# Nanobody design against an Hpt domain protein

The target is an Hpt domain-containing protein from Balneolaceae.

Target sequence: MLKLDLSYLEDITGGDAEVIQEMLILFIEDIPQQISEIKEAIQGNNLEEMASHAHKLKPTLQYVGLSEAYEIVKNLEQIGKSGEGKENVKELFQKLERNSEEFMPVLKSHASSLD

Starting nanobody, numbered sequentially along the chain: QVQLQESGGGLVQAGGSLRLSCAASGNIDSFDAAGWYRQAPGKEREFVASIIVLDITLYADSVKGRFTISRDNAKNTVYLQMNSLKPEDTAVYYCAVSLEPSIKKARDVTYWGQGTQVTVSS

Modelled complex:
């Protein structure tokens, strides 16, 4: 089972559960939206848009300590900026989708438990 | 290089208001965090307020409910509306931006402004 590392969120909020929950709710809404935008950019062969949405998603993943997803998104951003390695984009995005299917229920469960 | 220019400081009586502005030479959206620190005489520079990912706003406990941070991306500017000012708010206020996701710790700040003096008289 995927384990979240919320130590960063706890540090910046002073451990305030209400603030953490409010932030997690915003992240839970944003993550699938950014993943969908990345998918659309890939389907449209628009590497600049892929890099832009990957860039926007990185800090959210850092806040919740999702290091595997963070590294995938960082690679997608780098490919979109450089144009090198675009043959890897489809595989990287499929890994991101699978990873999110694992971590999204964990995020939602944690946000609910802070009630 | 990014340059940050603060304005709006000055002398005000307790209970009064000031609005600080910080204009950036680069695109403020390219930073993951932006906000304000302050340094009172003889004290360490301390966190005041920030805007982070998704326009989430964070405040030091001492200013919550009195200060409001905002930004205007079209003008590349971050604002700090300071209401109900107290003498203990007297400090040099520094604009801060970062490529890191937070500026809650001063070591995570990428660029600092030169500071603007706020003096609150009793």
């Amino acid at each position: 089972m995927l384990k979240l590392d919320l130590s960063y969120l706890e540090d910046i909020t002073g451990g305030d559960a209400e603030v953490i929950q409010e932030m997690l709710i915003l992240f839970i809404e944003d993550i699938p939206q950014q993943i969908s935008e990345i998918k659309e950019a890939i389907q449209g062969n628009n590497l600049e848009e892929m890099a832009s949405h990957a860039h926007k998603l990185k800090p959210t993943l850092q806040y919740v300590g999702l290091s595997e997803a963070y590294e995938i998104v960082k690679n997608l951003e780098q490919i979109g900026k450089s144009g090198e390695g675009k043959e890897n984009v489809k595989e990287l995005f499929q890994k991101l989708e699978r990873n999110s299917e694992e971590f999204m229920p964990v995020l939602k469960s944690h946000a609910s438990s802070l009630d | 290089q990014v340059q940050l220019q603060e304005s709006g400081g000055g002398l005000v009586q307790a209970g009064g208001s000031l609005r600080l502005s910080c204009a950036a030479s680069g695109n403020i959206d390219s930073f993951d965090a932006a906000g304000w620190y302050r340094q009172a005489p003889g004290k360490e520079r301390e966190f005041v307020a920030s805007i982070i990912v998704l326009d989430i706003t964070l405040y030091a406990d001492s200013v919550k409910g009195r200060f409001t941070i905002s930004r205007d991306n079209a003008k590349n500017t971050v604002y700090l509306q300071m209401n109900s000012l107290k003498p203990e708010d007297t400090a040099v206020y520094y604009c801060a931006v970062s490529l890191e996701p937070s500026i809650k710790k001063a070591r995570d700040v990428t660029y600092w402004g030169q500071g603007t003096q706020v003096t609150v008289s009793s």

All structures and changes in binding described here come from computation, not from experiment.

1. The first candidate changes nanobody leucine 54 to asparagine, lysine 104 to aspartate and lysine 105 to histidine. Leu54, in CDR2, rests on the target's Leu26, Phe27 and Asp30. In CDR3, Lys104 hydrogen bonds to the backbone of target Ile12, and Lys105 forms a salt bridge with target Asp11. The candidate scores far below the starting design, with no reliable bound structure. Losing a hydrophobic side chain and placing a negative charge near Asp11 could both contribute.

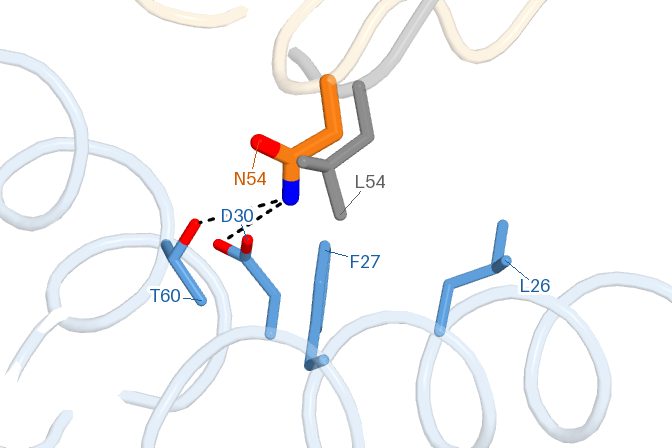
Leucine 54 to asparagine beside target Leu26, Phe27, Asp30 and Thr60, with the old side chain gray, the new one orange and target residues blue. In every panel, a dashed line is a polar contact in that particular model; the description keeps to bonds found in a majority of the models.

2. Next, valine 53 goes to aspartate, isoleucine 56 to tyrosine and lysine 105 to tyrosine. Val53 lies against the target's Phe27, Pro59 and Tyr63, Ile56 against its Met23, Leu26 and Phe27, and Lys105 pairs with its Asp11. The modelled interface deteriorates sharply, and the nanobody cannot be placed with confidence. Burying a charge among nonpolar rings is a likely cost, though the substitutions cannot be judged separately.

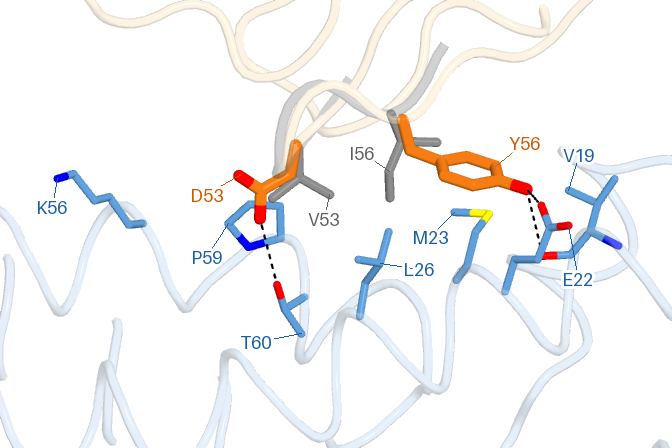
Valine 53 to aspartate and isoleucine 56 to tyrosine, near target Met23, Leu26, Pro59 and Thr60.

3. Leucine 54 to proline comes with isoleucine 56 to valine. Both original residues touch the target's Leu26 and Phe27. The result scores far below the working design, still the starting sequence, and yields no dependable complex. The replacements are nonpolar but smaller, and proline restricts the backbone, so shape probably matters here as well as hydrophobicity.

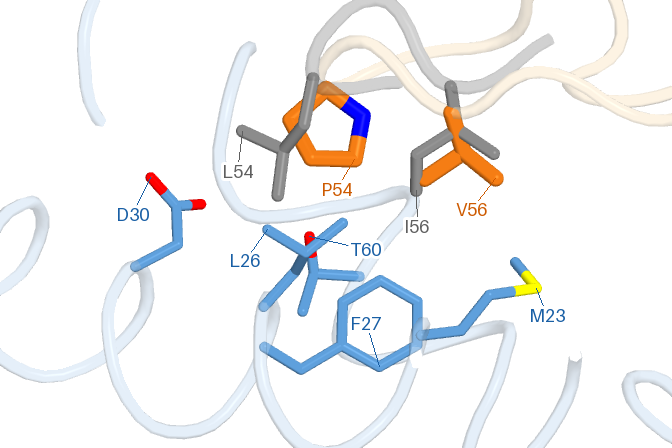
Leucine 54 to proline and isoleucine 56 to valine, with target Met23, Leu26, Phe27 and Asp30.

4. This candidate takes aspartate 32 to serine and leucine 54 to methionine. Asp32, in CDR1, leans on target Pro59, while Leu54 covers target Leu26, Phe27 and Asp30. The modelled interface deteriorates. Met54 keeps leucine's partners, but Ser32 only grazes Pro59. Nanobody Pro101 now reaches that proline, while Val53 loses target Phe27, suggesting a small and unhelpful shift in packing.

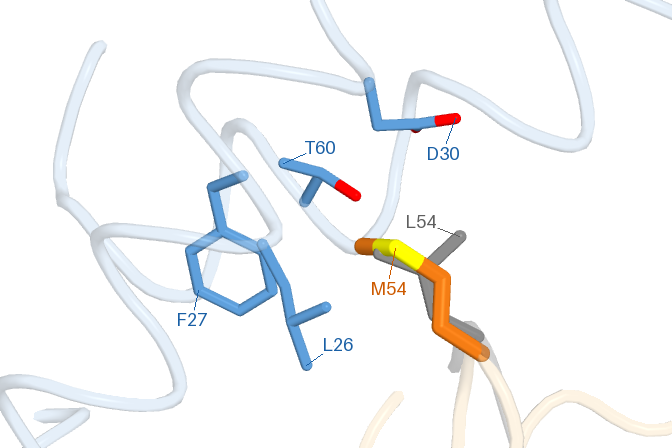
Leucine 54 to methionine, with target Leu26, Phe27, Asp30 and Thr60.

5. Valine 53 to methionine is paired with proline 101 to lysine. Both original residues touch target Tyr63. Pro101, in CDR3, also meets the target's Tyr8 and Gln62, and its backbone hydrogen bonds to Tyr63. The candidate scores far below the working design, and no trustworthy binding arrangement emerges. Trading a rigid ring for a flexible, charged chain may unsettle the loop, though methionine could share the blame.

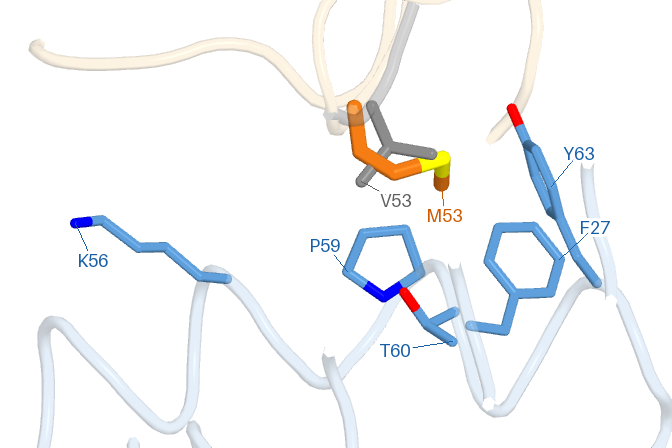
Valine 53 to methionine, with target Phe27, Pro59, Thr60 and Tyr63.

6. Here the substitutions are serine 30 to leucine, leucine 58 to phenylalanine and lysine 105 to tyrosine. Ser30 brushes target His55, Leu58 brushes target Ile12, and Lys105 holds the salt bridge to target Asp11. The modelled interface improves greatly, and this becomes the working design. Leu30 remains marginal, but Phe58 spreads across the target's Ile12, Thr13 and Met23, and Tyr105 both rests against Asp11 and hydrogen bonds to it. Nanobody Ser102 gains contact with Ile12, and Lys104 bonds to the Asp11 backbone. The rings plausibly cover surface that was underused, although neither is tested alone here.

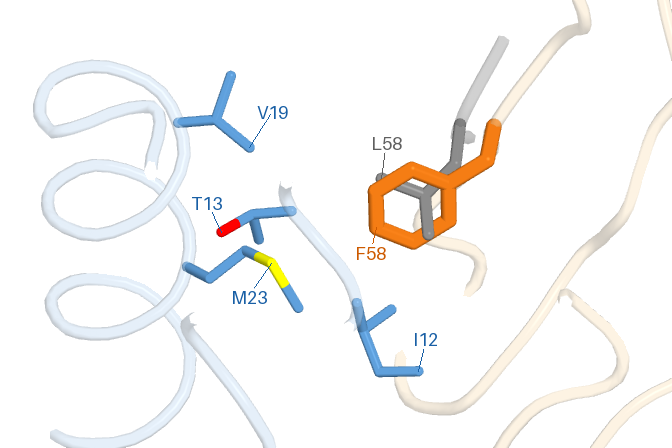
Leucine 58 to phenylalanine, with target Ile12, Thr13, Val19 and Met23.

7. Within CDR2, isoleucine 52 goes to methionine, leucine 54 to phenylalanine and phenylalanine 58 to leucine. Ile52 touches target Tyr63, Leu54 the patch around target Phe27, and Phe58 the target's Ile12, Thr13 and Met23. This combination scores far below the working design. Met52 and Phe54 retain their partners, but Leu58 keeps only Thr13, and nanobody Val53 and Ile56 both lose Phe27. Thinner hydrophobic packing is the likely cause.

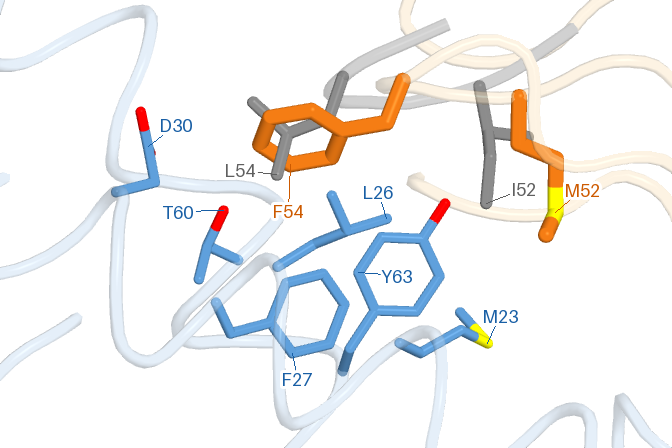
Leucine 54 to phenylalanine and isoleucine 52 to methionine, with target Leu26, Phe27, Asp30 and Tyr63.

8. Valine 53 to phenylalanine and leucine 54 to phenylalanine alter neighbors that both touch target Phe27. The modelled interface is essentially unchanged in quality, and the working design stays. Both rings keep the earlier contacts, and Phe53 adds target Thr60. However, nanobody Ile56 loses Phe27, and Ser102 loses its backbone hydrogen bond to target Tyr8. Gains and losses appear to cancel.

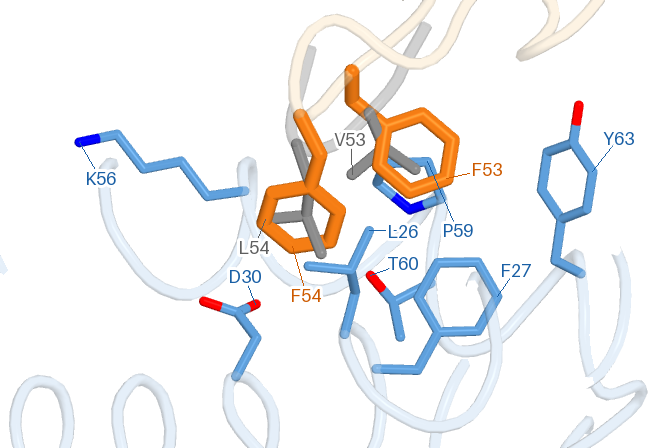
Valine 53 to phenylalanine and leucine 54 to phenylalanine, with target Leu26, Phe27, Pro59, Thr60 and Tyr63.

9. The only substitution is leucine 99 to aspartate, at a CDR3 position with no persistent target contact. The candidate scores above the working design and replaces it. Asp99 makes no lasting contact either, so the contacts do not explain the gain. An effect on loop shape is possible.

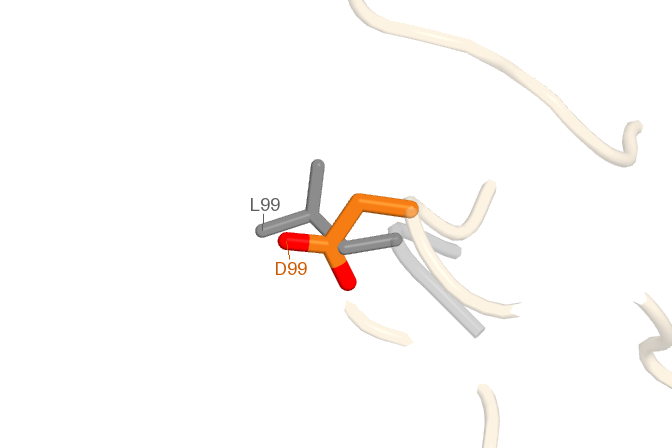
Leucine 99 to aspartate, with no target residue close enough to draw.

10. Aspartate 32 to serine now accompanies serine 102 to valine. In the working design, Asp32 touches target Pro59 and hydrogen bonds to target His55. Ser102 touches target Ile12 and bonds through its backbone to target Tyr8. The modelled interface deteriorates badly. Ser32 hardly reaches Pro59, Val102 contacts Tyr8 and Ile12, and neither hydrogen bond survives. Nanobody Pro101 picks up Pro59, but Lys104 loses its hold on Ile12. The branched valine may displace the loop, with the change at 32 a possible further cost.

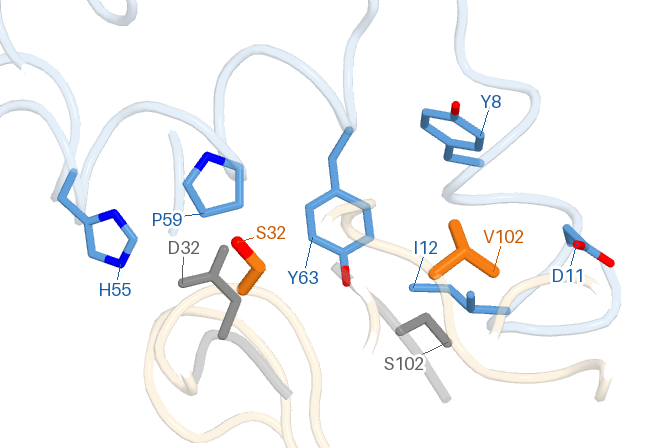
Serine 102 to valine and aspartate 32 to serine, with target Tyr8, Ile12, His55 and Pro59.

11. This candidate combines leucine 54 to phenylalanine with tyrosine 105 to leucine. Leu54 sits on the target's Leu26, Phe27 and Asp30, and Tyr105 on its Asp11. The pair scores far below the working design. Leu105 has no stable partner, Phe54 misses Leu26, and nanobody Val53 and Ile56 lose Phe27. Since Phe54 is tolerated alongside Phe53 in candidate 8, losing the tyrosine is a reasonable suspect, though unproven.

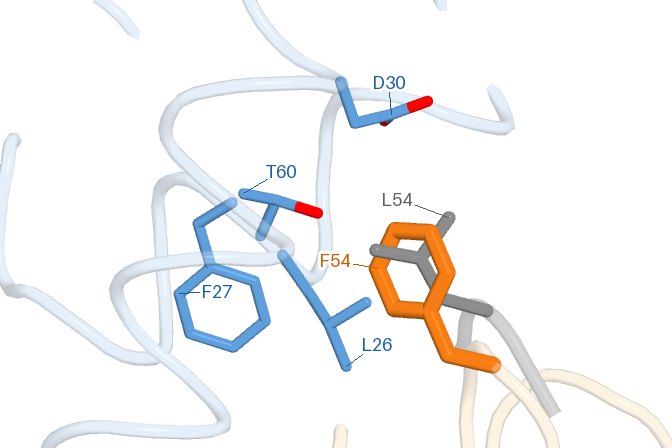
Leucine 54 to phenylalanine, with target Leu26, Phe27, Asp30 and Thr60.

12. Arginine 107 to glutamate reverses a charge in CDR3, where the arginine has no regular partner on the target. The candidate scores about level with the working design and is not kept. Glu107 also stays clear of the target, which probably explains why its charge matters so little.

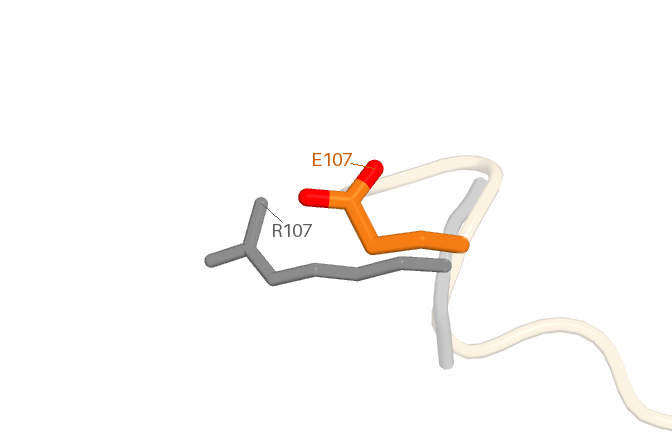
Arginine 107 to glutamate, with no target residue within drawing range.

13. In CDR1, leucine 30 goes to arginine and alanine 34 to leucine. Leu30 only skims target His55, and Ala34 has no sustained target contact. The modelled interface improves, and both substitutions enter the working design. Arg30 hydrogen bonds to His55 through its backbone, Leu34 stays out of the interface, and nanobody Lys104 loses its bond to the backbone of target Ile12. Either substitution might help by repositioning CDR1.

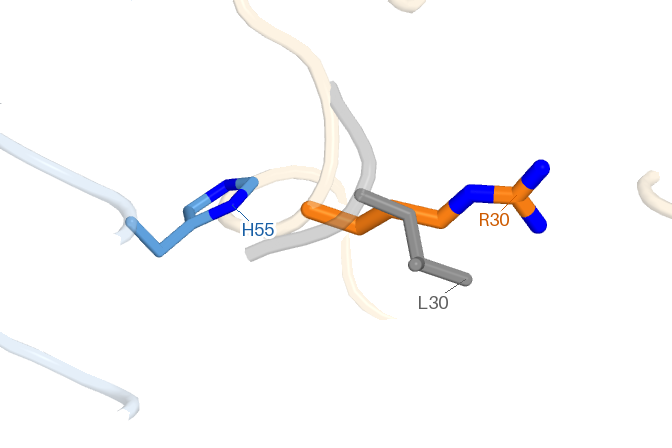
Leucine 30 to arginine, beside target His55.

14. Phenylalanine 58 to valine, serine 102 to phenylalanine and lysine 104 to arginine all affect residues touching target Ile12. Phe58 also covers target Thr13 and Met23, while Ser102 and Lys104 hydrogen bond to target Tyr8 and the Asp11 backbone, respectively. The candidate scores far below the working design. Val58 scarcely reaches Ile12, Phe102 lies against target Tyr8 and Tyr63, and Arg104 keeps Ile12, but both hydrogen bonds vanish. Nanobody Arg30 and Asp32 lose their contacts, and Pro101 trades Tyr8 for target Pro59. Such widespread changes suggest that the whole nanobody sits differently.

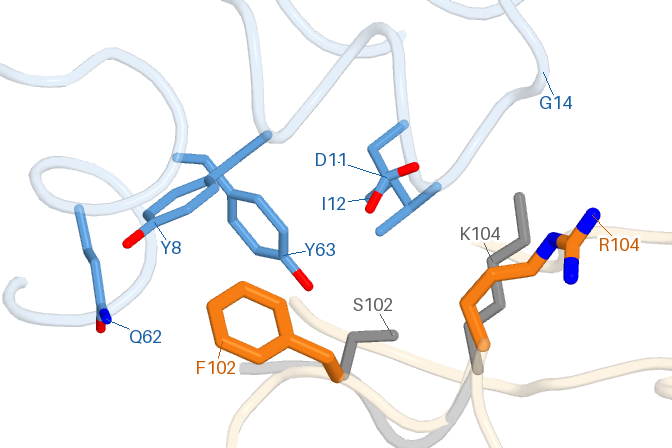
Serine 102 to phenylalanine and lysine 104 to arginine, with target Tyr8, Asp11, Ile12 and Tyr63.

15. Arginine 30 to aspartate is tried with phenylalanine 58 to valine. Arg30 supplies the backbone bond to target His55, and Phe58 spans target Ile12, Thr13 and Met23. The modelled interface deteriorates steeply. The nanobody's Asp30 makes only glancing contact with His55, Val58 has no consistent partner, and Ile56 loses target Phe27. Valine seems too short to replace the ring, though the aspartate may also hurt.

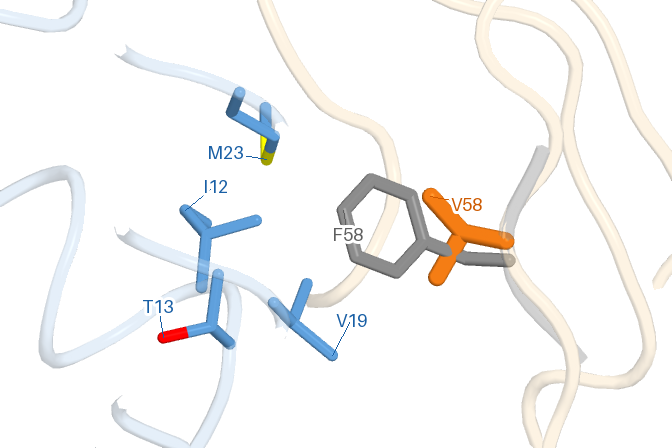
Phenylalanine 58 to valine, with target Ile12, Thr13, Val19 and Met23.

16. Tyrosine 105 to phenylalanine removes just the hydroxyl from a residue that touches and hydrogen bonds to target Asp11. This candidate scores below the working design. The ring now contacts target Ile12, and nanobody Lys104 switches its bond from the backbone of Asp11 to that of Ile12. Nanobody Asp29 gains a backbone bond to target His55, while Ile56 loses target Phe27. Because the substitution stands alone, it is good evidence that the hydroxyl helps, probably by holding the ring at Asp11.

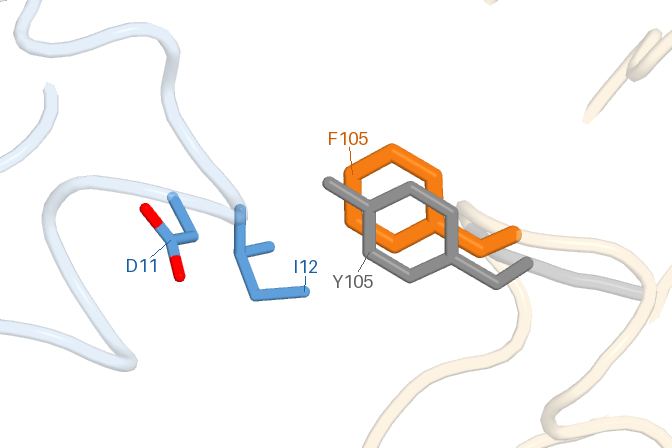
Tyrosine 105 to phenylalanine, with target Asp11 and Ile12.

17. The substitutions are leucine 54 to threonine, serine 102 to threonine and tyrosine 105 to tryptophan. Leu54 covers the patch around target Phe27, Ser102 engages target Tyr8 and Ile12, and Tyr105 bonds to target Asp11. The candidate scores far below the working design, with no convincing bound structure. Reduced hydrophobic cover at 54 and added bulk in CDR3 are both plausible causes.

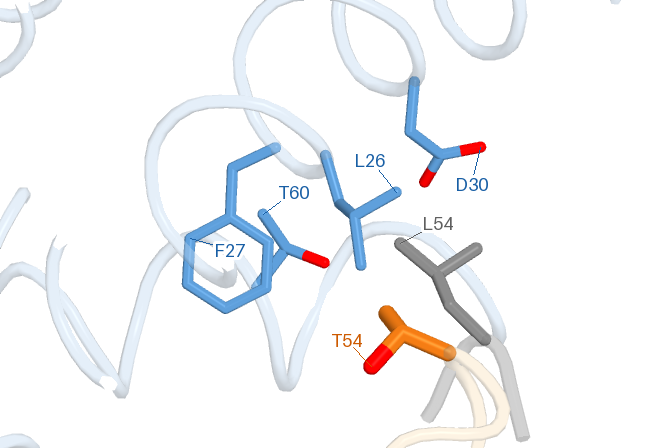
Leucine 54 to threonine, with target Leu26, Phe27, Asp30 and Thr60.

18. Arginine 30 to glutamine removes a positive charge from the residue whose backbone bonds to target His55. The modelled interface holds steady, and the working design is retained. Gln30 makes the same bond, and nanobody Asp29 also bonds to His55 through its backbone. Arginine's charge therefore appears dispensable.

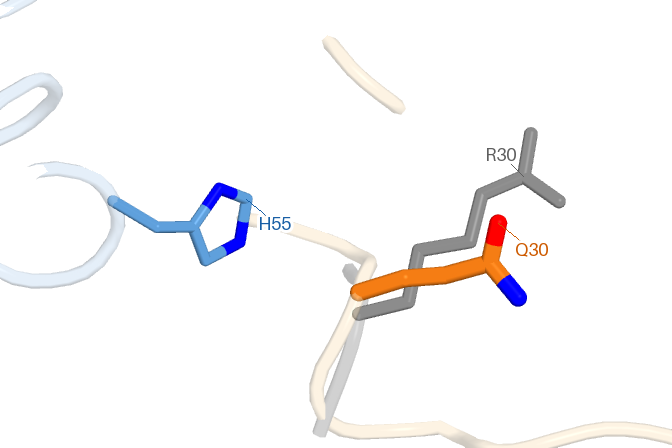
Arginine 30 to glutamine, beside target His55.

The best design overall is candidate 13, which scores far above the start and has a confidently predicted interface. It carries serine 30 to arginine, alanine 34 to leucine, leucine 58 to phenylalanine, leucine 99 to aspartate and lysine 105 to tyrosine.

Final sequence: QVQLQESGGGLVQAGGSLRLSCAASGNIDRFDALGWYRQAPGKEREFVASIIVLDITFYADSVKGRFTISRDNAKNTVYLQMNSLKPEDTAVYYCAVSDEPSIKYARDVTYWGQGTQVTVSS

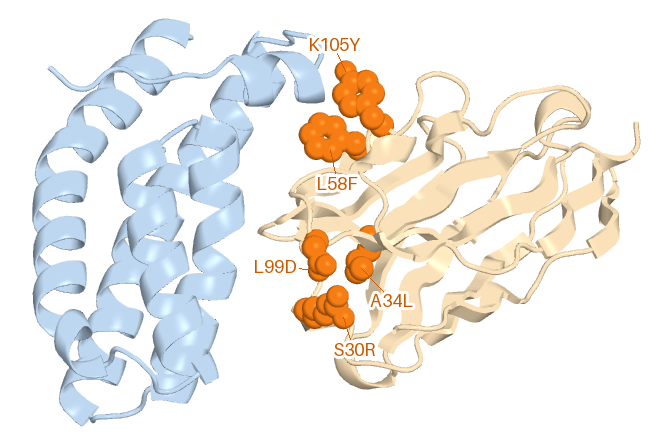
The whole final complex, with the target pale blue, the nanobody pale orange and side chains that differ from the start as orange spheres.

For this target, the predictions favor a hydrophobic CDR2. Nanobody Ile52, Val53, Leu54 and Ile56 cover the target's Met23, Leu26, Phe27, Pro59 and Tyr63, and Phe58 extends that cover to Ile12 and Thr13. Phenylalanines at 53 and 54 together are tolerated without benefit. Polar residues or proline at those positions, and smaller side chains at 58, appear only in combinations that score far lower.

In CDR3, the predictions favor Pro101 against target Tyr8, Gln62 and Tyr63, a small serine at 102, and Lys104 and Tyr105 engaging target Asp11. The tyrosine's hydroxyl has the most direct support, while every candidate that enlarges residue 102 fares poorly, always alongside other substitutions. Aspartate is preferred to leucine at 99 despite making no steady contact.

In CDR1, the models favor keeping Asp32 against target Pro59 and having arginine or glutamine at 30, where the backbone reaches target His55. Above all, they argue against thinning the hydrophobic cover or disturbing the hydrogen bonds that border it.